# Side-chain changes in a minibinder for a Trichomonas vaginalis protein

The target was the Bacteriophage T5 Orf172 DNA-binding domain-containing protein from Trichomonas vaginalis.

Target sequence: MISVRFYGTTAYLIDKSLIPIVLLWIDPVVGYNFITYGSFDTERCSEGLLYIVQKPKDFNTKRYKIGRTYNITQRYDSTVNRVKVVFVNDMRAAETELLEVFEKMYGAPIKGKETFEVDEIDKAIKLFDEVAEKYM

Starting minibinder sequence: SEEARRARIQELQRLIRSLQKIFNALVAEANEASQAGDKKRKKAIEDMMDIVLMLRAASQQGINRLRQ

Every structure and binding outcome here was predicted by computer, and none was measured.

## Charged side chains along helix 2

Let's begin on the binder's second helix with p.Glu46His. The original glutamate touched the target's Thr73 and formed a salt bridge with its Arg82. The mutation was predicted to be about neutral, so the starting design stayed. Histidine gave up the bridge but kept Thr73 and reached the target's Ser78, which suggested that the bridge was dispensable or its loss was offset.

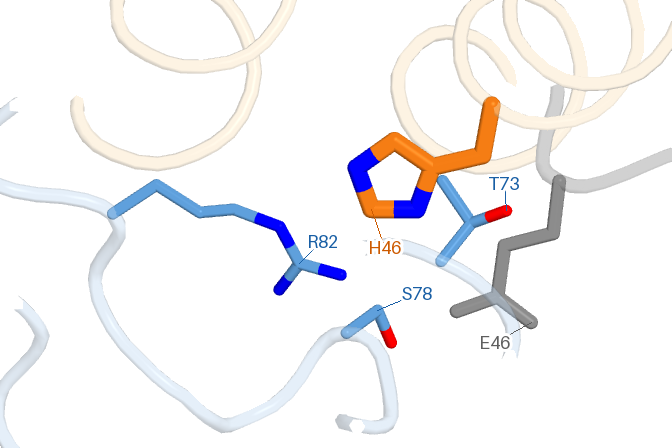
Here is p.Glu46His, with the old side chain in gray, the new one in orange, and target residues Thr73, Ser78 and Arg82 in blue. Each close-up shows one of several predicted models, with close polar atoms joined by dashes; a bond that most other predictions lack is treated as absent in the text.

Further along that helix came p.Arg56Met. The arginine lay against the target's Glu47 and Phe87 and hydrogen-bonded to its Asn89 and the backbone of Val88. Computed binding went up sharply, and this candidate became the best design so far. Methionine kept only Phe87, but the binder's Ile16, Ala57 and Gln60 now met that ring too, while Phe23 left it. A flexible, nonpolar side chain probably suited this aromatic surface better than a charged one, and let both helices settle around it.

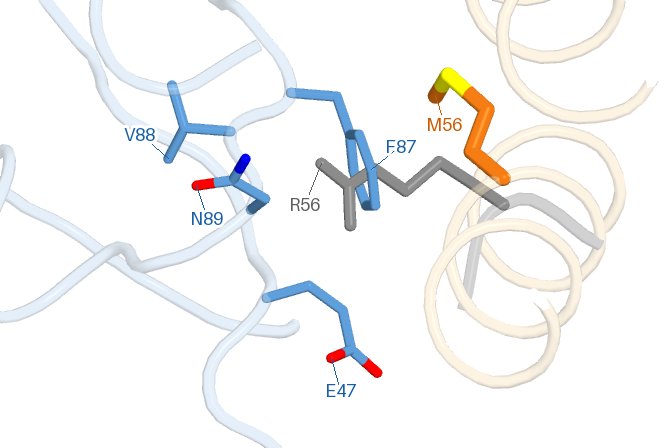
The mutation p.Arg56Met is shown with target residues Glu47, Phe87, Val88 and Asn89.

With Met56 in place, p.Arg65Leu changed an arginine near the end of helix 2 that paired with the target's Asp27 and touched its Val29. Predicted binding was reduced, and the arginine stayed. Leucine still reached Val29 but could not form the salt bridge, the likeliest cost. Some packing elsewhere also disappeared, including that between the binder's Met54 and the target's Leu23.

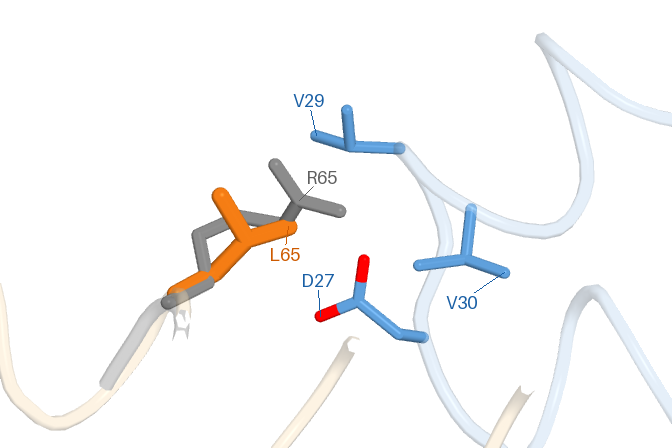
The mutation p.Arg65Leu appears beside target residues Asp27, Val29 and Val30.

The next candidate, p.Arg41Glu, reversed a charge early in helix 2, where arginine rested against the target's Tyr7. Predicted binding was essentially unchanged, and the mutation was not kept. Glutamate found no lasting partner on the target, so the tyrosine contact apparently contributed little.

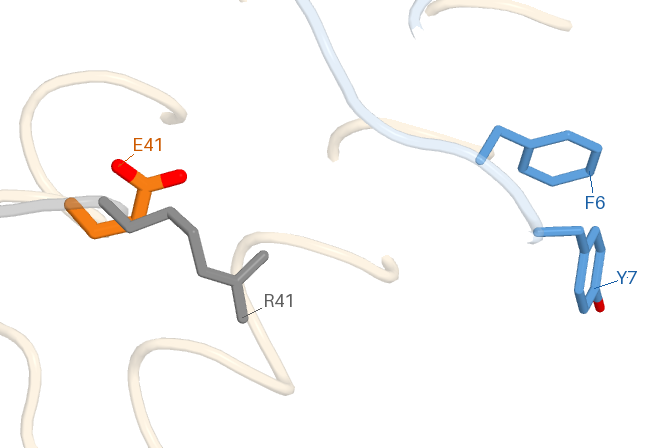
This view shows p.Arg41Glu with the target's Phe6 and Tyr7.

## Nonpolar surfaces and the binder's loop

Late in helix 2, p.Gly62Ala added a methyl group where glycine only grazed the target's Asp27. Computed binding hardly moved, and glycine remained. Alanine fitted against the target's Ile26 and Asp27, but contacts elsewhere both came and went, perhaps cancelling any benefit.

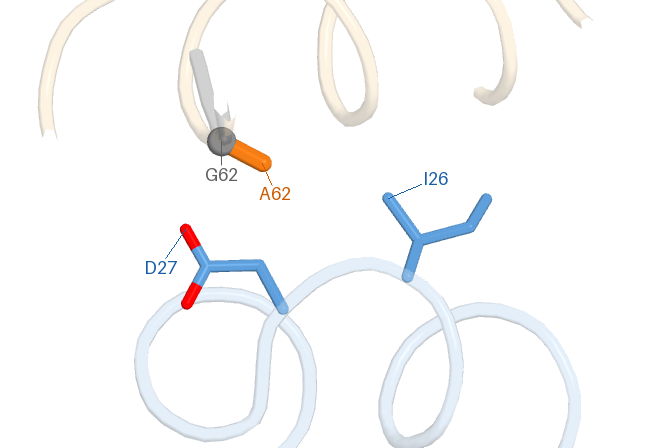
The target's Ile26 and Asp27 are drawn around p.Gly62Ala.

What about a ring in the middle of that helix? The mutation p.Met54Phe replaced a methionine nestled among the target's Ile19, Leu23, Phe34 and Phe40. It was predicted to be roughly neutral and was set aside. Phenylalanine lost Ile19 and kept the others, so this greasy patch seemed to accept either large nonpolar side chain.

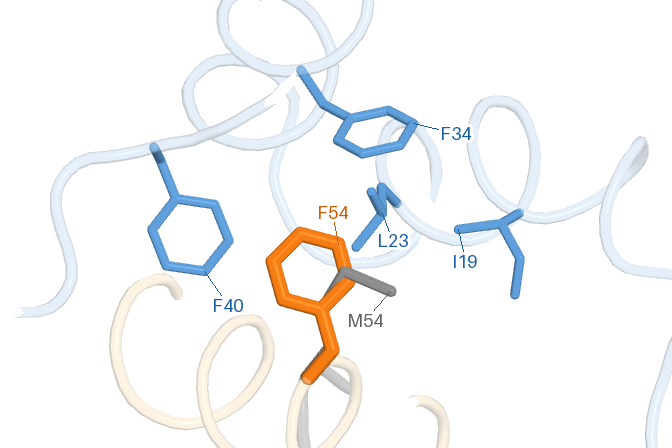
Here p.Met54Phe sits among target residues Ile19, Leu23, Phe34 and Phe40.

Over on helix 1, p.Leu15Ile moved the branch point of a side chain that touched the target's Ile26. Predicted binding stayed about level, and leucine was retained. Isoleucine touched the neighboring Trp25 instead, which looked like an even trade of nonpolar contacts.

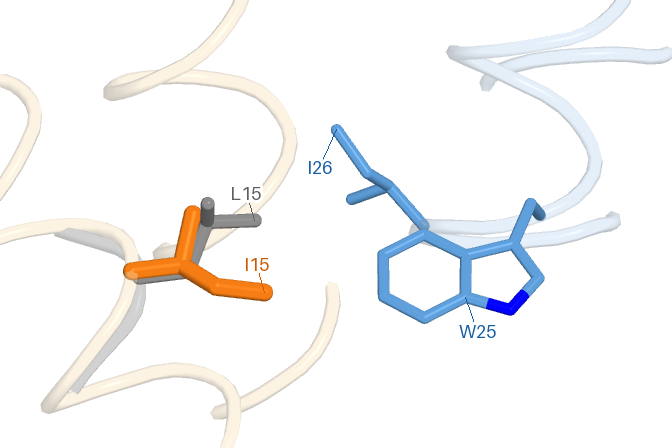
The mutation p.Leu15Ile is shown with the target's Trp25 and Ile26.

In the loop between the binder's helices, p.Asp38Phe replaced an aspartate hydrogen-bonded to the target's Tyr7. The change was computed to be about neutral and went no further. Phenylalanine made no persistent contact with the target. As at binder position 41, holding on to Tyr7 seemed to matter little.

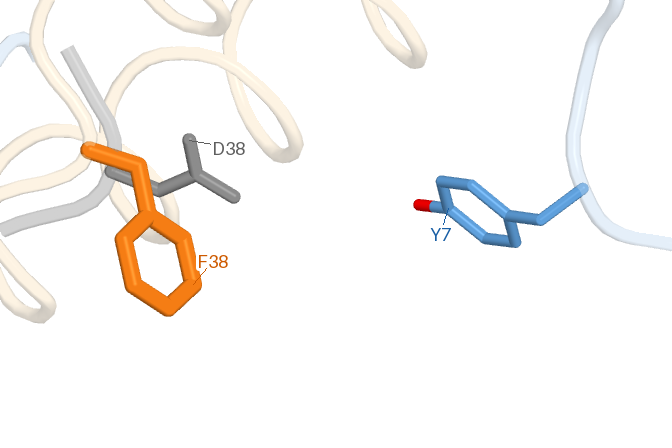
This close-up shows p.Asp38Phe and the target's Tyr7.

## Around the target's Arg82 and Val85

Back on helix 1, p.Val27Glu put an acid where valine just brushed the target's Arg82. Computed binding went down, so valine stayed. Glutamate did form a salt bridge with Arg82, but the binder's Asn31 lost its hydrogen bond to that residue's backbone, and the binder's Phe23 lost touch with the target's Leu49. The new charge pair may have cost more in local fit than it returned.

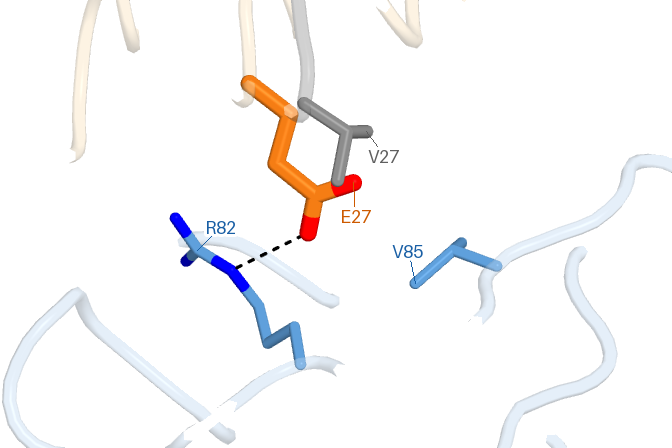
The mutation p.Val27Glu appears with target residues Arg82 and Val85.

One helical turn away, p.Phe23Tyr added a hydroxyl to a ring lying against the target's Leu49 and Val85. This was predicted to be beneficial, and Tyr23 joined Met56 in the best design so far. The ring kept the same partners. Elsewhere, the binder's Asp50 gained a hydrogen bond to the target's Asn71 and lost some packing against Thr73. A subtle repositioning may have helped, though the tyrosine's own contacts did not explain the gain.

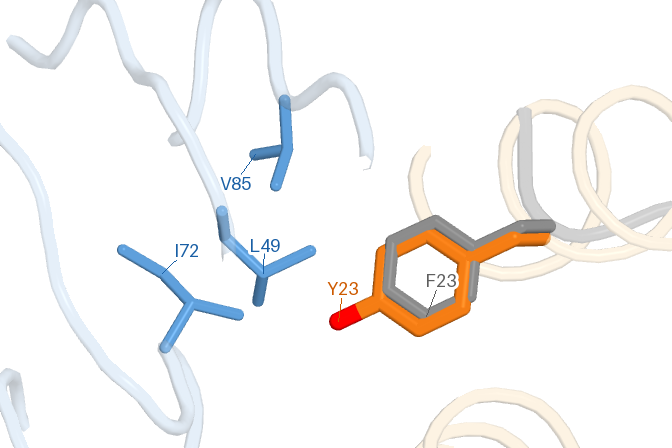
Here is p.Phe23Tyr with the target's Leu49, Ile72 and Val85.

## The Trp25 patch and the hydrogen-bonding sites

On that new background, p.Leu15Phe enlarged the helix 1 leucine that touched the target's Ile26. Predicted binding was much the same, and the mutation was not adopted. Phenylalanine spanned Trp25 and Ile26, while the binder's Gln61 lost the target's Val30 and Cys45. Gains in one place may have balanced losses in another.

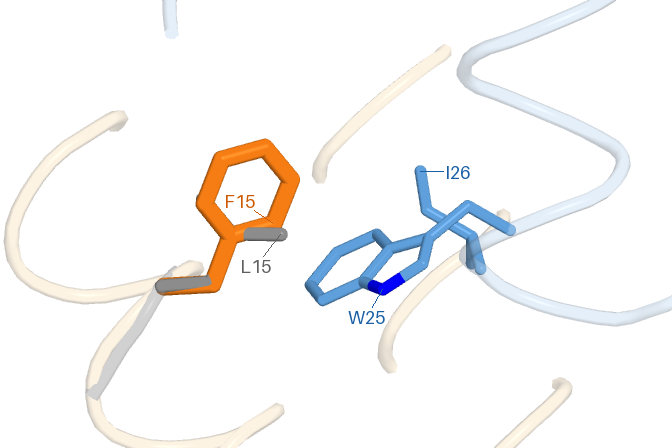
The target's Trp25 and Ile26 are drawn beside p.Leu15Phe.

Next, p.Asp50Asn removed the charge from a helix 2 residue hydrogen-bonded to the target's Asn71 and Thr73. It was predicted to be close to neutral, and aspartate remained. Asparagine made the same bonds, suggesting that the charge itself was not needed here.

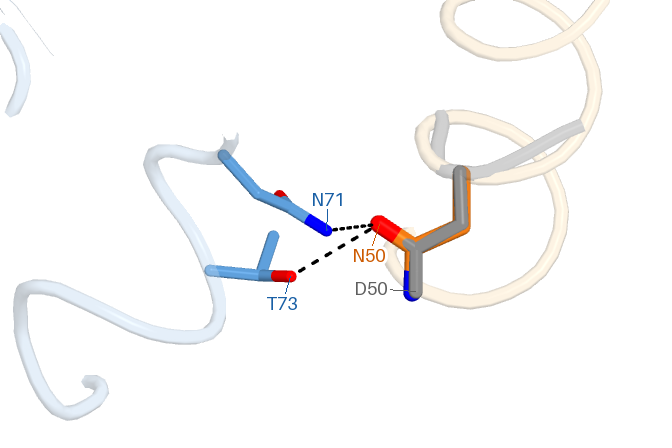
This view shows p.Asp50Asn with target residues Asn71 and Thr73.

Then came p.Gln20Trp on helix 1. The glutamine lay against the target's Phe87 and hydrogen-bonded to its backbone. This candidate was computed to be strongly unfavorable and was dropped. Tryptophan spread across the target's Val85, Val86 and Phe87, but the hydrogen bond was gone. The binder's Asn31 and Ser34 also lost their bonds to the target backbone at Arg82 and Ser78. The bulky ring probably nudged the helix out of position, at a cost that wider nonpolar contact could not repay.

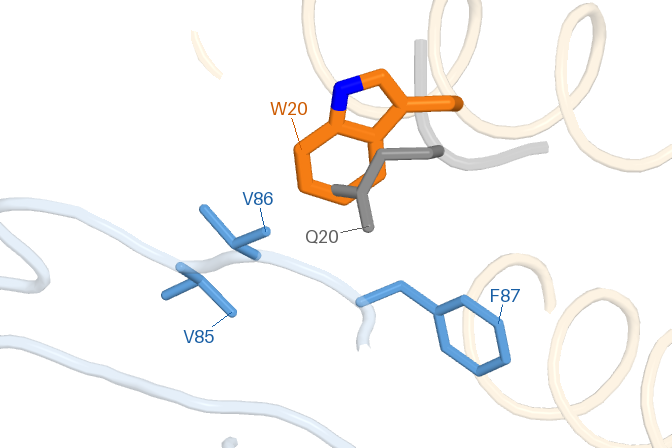
The mutation p.Gln20Trp is shown along the target's Val85, Val86 and Phe87.

## The target's N-terminal strands and the flank of helix 1

On helix 2, p.Met48His replaced a methionine touching the target's Val4 and Leu13. Computed binding showed no clear change, and methionine was kept. Histidine met the target's Ile2 instead, so this surface appeared to tolerate a more polar side chain with a different footprint.

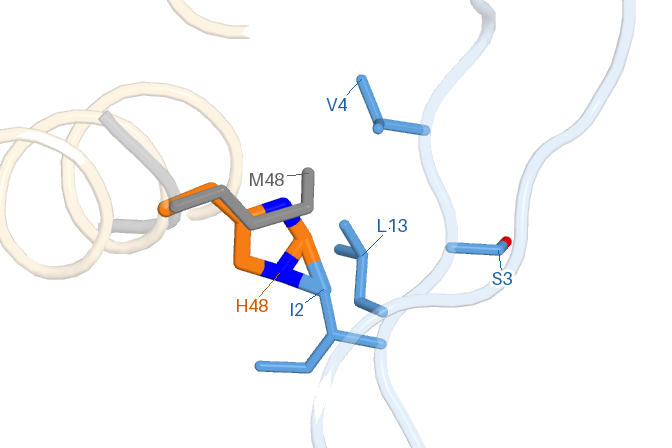
Here p.Met48His appears with target residues Ile2, Ser3, Val4 and Leu13.

The mutation p.Ser18Ala changed a helix 1 serine that had no lasting contact with the target. It was predicted to be about neutral and was not carried forward. Alanine likewise stayed clear of the target, and its general preference for helices brought no evident advantage.

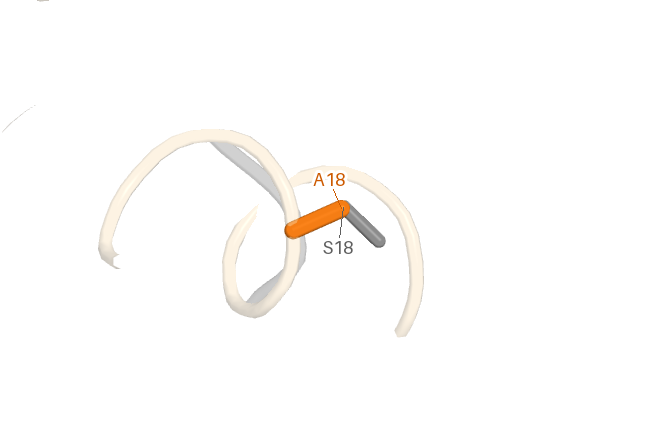
This is p.Ser18Ala, with no target residue near enough to draw.

Next door, p.Arg17Ala shortened an arginine that formed a salt bridge with the target's Glu133. Predicted binding was effectively unchanged, and arginine stayed. Alanine no longer engaged the target. Salt bridges often return little once the cost of shedding water is paid, and that may have applied here.

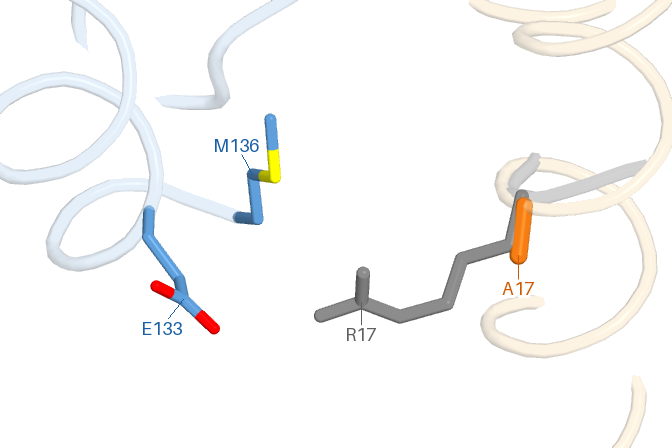
The mutation p.Arg17Ala is shown with the target's Glu133 and Met136.

Returning to helix 2, p.Met48Tyr put a large ring in place of the methionine on the target's Val4 and Leu13. Computed binding stayed about where it was, so methionine remained. Tyrosine reached the target's Ile2, Leu13 and Lys16, while the binder's Met54 lost the target's Ile19. With methionine, histidine and tyrosine faring alike, position 48 looked permissive.

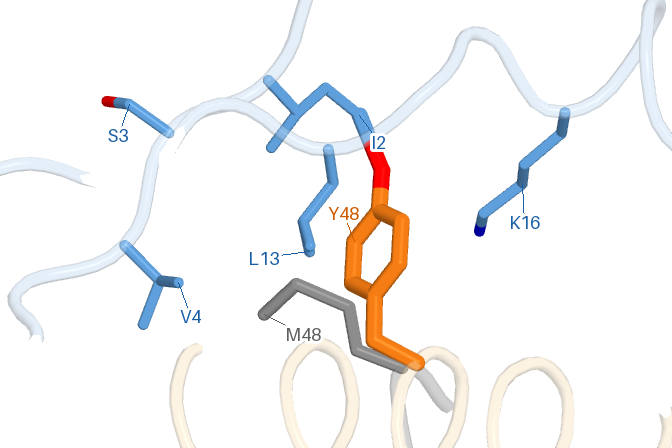
This close-up shows p.Met48Tyr with target residues Ile2, Ser3, Val4, Leu13 and Lys16.

## Around the target's Glu47 and Trp25

Now consider p.Ala57Arg, which placed a long, charged side chain on helix 2 where alanine touched the target's Phe40 and Phe87. Predicted binding was improved, and this became the best design so far. Arginine lay along the target's Phe40, Thr42 and Glu47, formed a salt bridge with Glu47, and hydrogen-bonded to the backbones of Glu47 and Tyr70. The binder's Gln61 also gained a bond to the target backbone at Asp41. Arginine probably suited this site because its stem could cover nonpolar surface while its tip found both an acid and backbone oxygens.

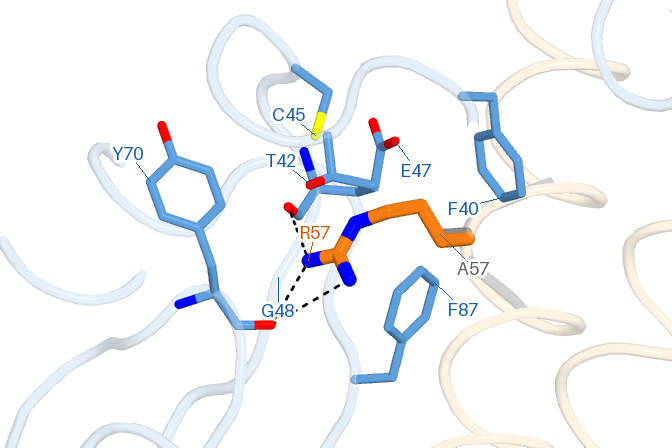
Here is p.Ala57Arg among target residues including Phe40, Thr42, Glu47, Tyr70 and Phe87.

With Arg57 present, p.Leu15Phe came up again, replacing the helix 1 leucine against the target's Ile26. It was predicted to be roughly neutral and was left out. The ring once more covered Trp25 and Ile26, but the binder's Met54 lost the target's Leu23, and Arg57 lost its salt bridge to the target's Glu47. Again, the extra contact seemed to be offset elsewhere.

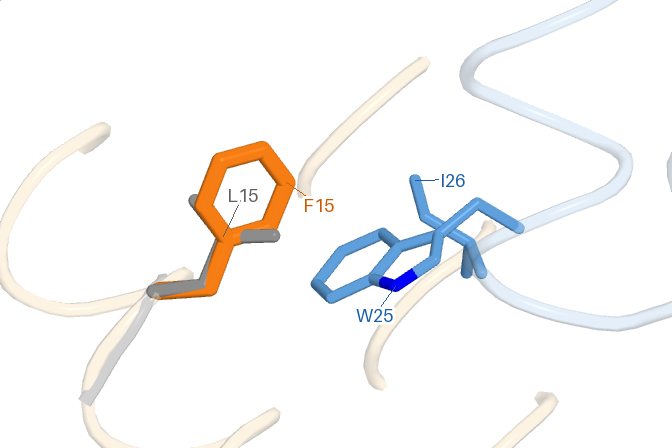
The mutation p.Leu15Phe appears beside target residues Trp25 and Ile26.

## The interface as a whole

The best design overall carried p.Phe23Tyr, p.Arg56Met and p.Ala57Arg, and its predicted binding was greatly improved over the start, with a confidently modelled interface.

Final sequence: SEEARRARIQELQRLIRSLQKIYNALVAEANEASQAGDKKRKKAIEDMMDIVLMLMRASQQGINRLRQ

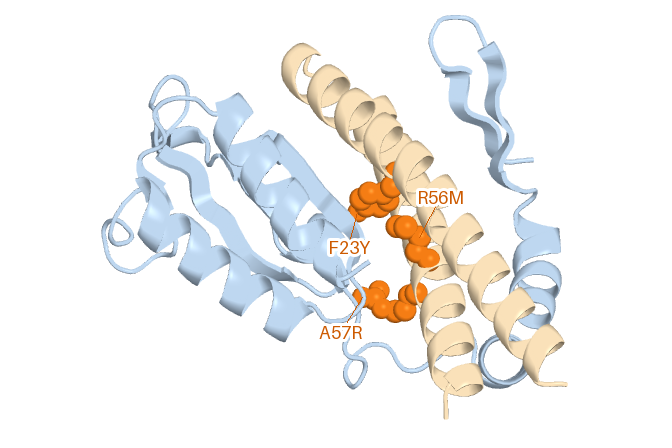
The whole final complex is shown with the target in pale blue, the binder in pale orange, and the side chains that differ from the start as orange spheres.

So what did this target want from a binder? On helix 2, the predictions favored methionine over arginine at position 56, against the target's Phe87, and this gave the largest gain. They favored arginine right next door at 57, within reach of the target's Glu47 and nearby backbone, and at 65, opposite its Asp27. Binder position 54 accepted either methionine or phenylalanine in a nonpolar patch, and position 50 accepted either aspartate or asparagine for hydrogen bonding.

On helix 1, the predictions favored tyrosine at 23 and a compact valine at 27, both against the target's Val85, along with glutamine at 20, bonded to the backbone of the same strand. Binder positions 15, 17, 18, 38, 41, 46, 48 and 62 were largely indifferent to the substitutions tried.

The changes to avoid, by these predictions, were leucine at 65, glutamate at 27 and, above all, tryptophan at 20. The latter two each made an attractive new contact while the binder's Asn31 lost its hold on the target backbone, which suggested preserving those backbone hydrogen bonds when adding bulk or charge to helix 1.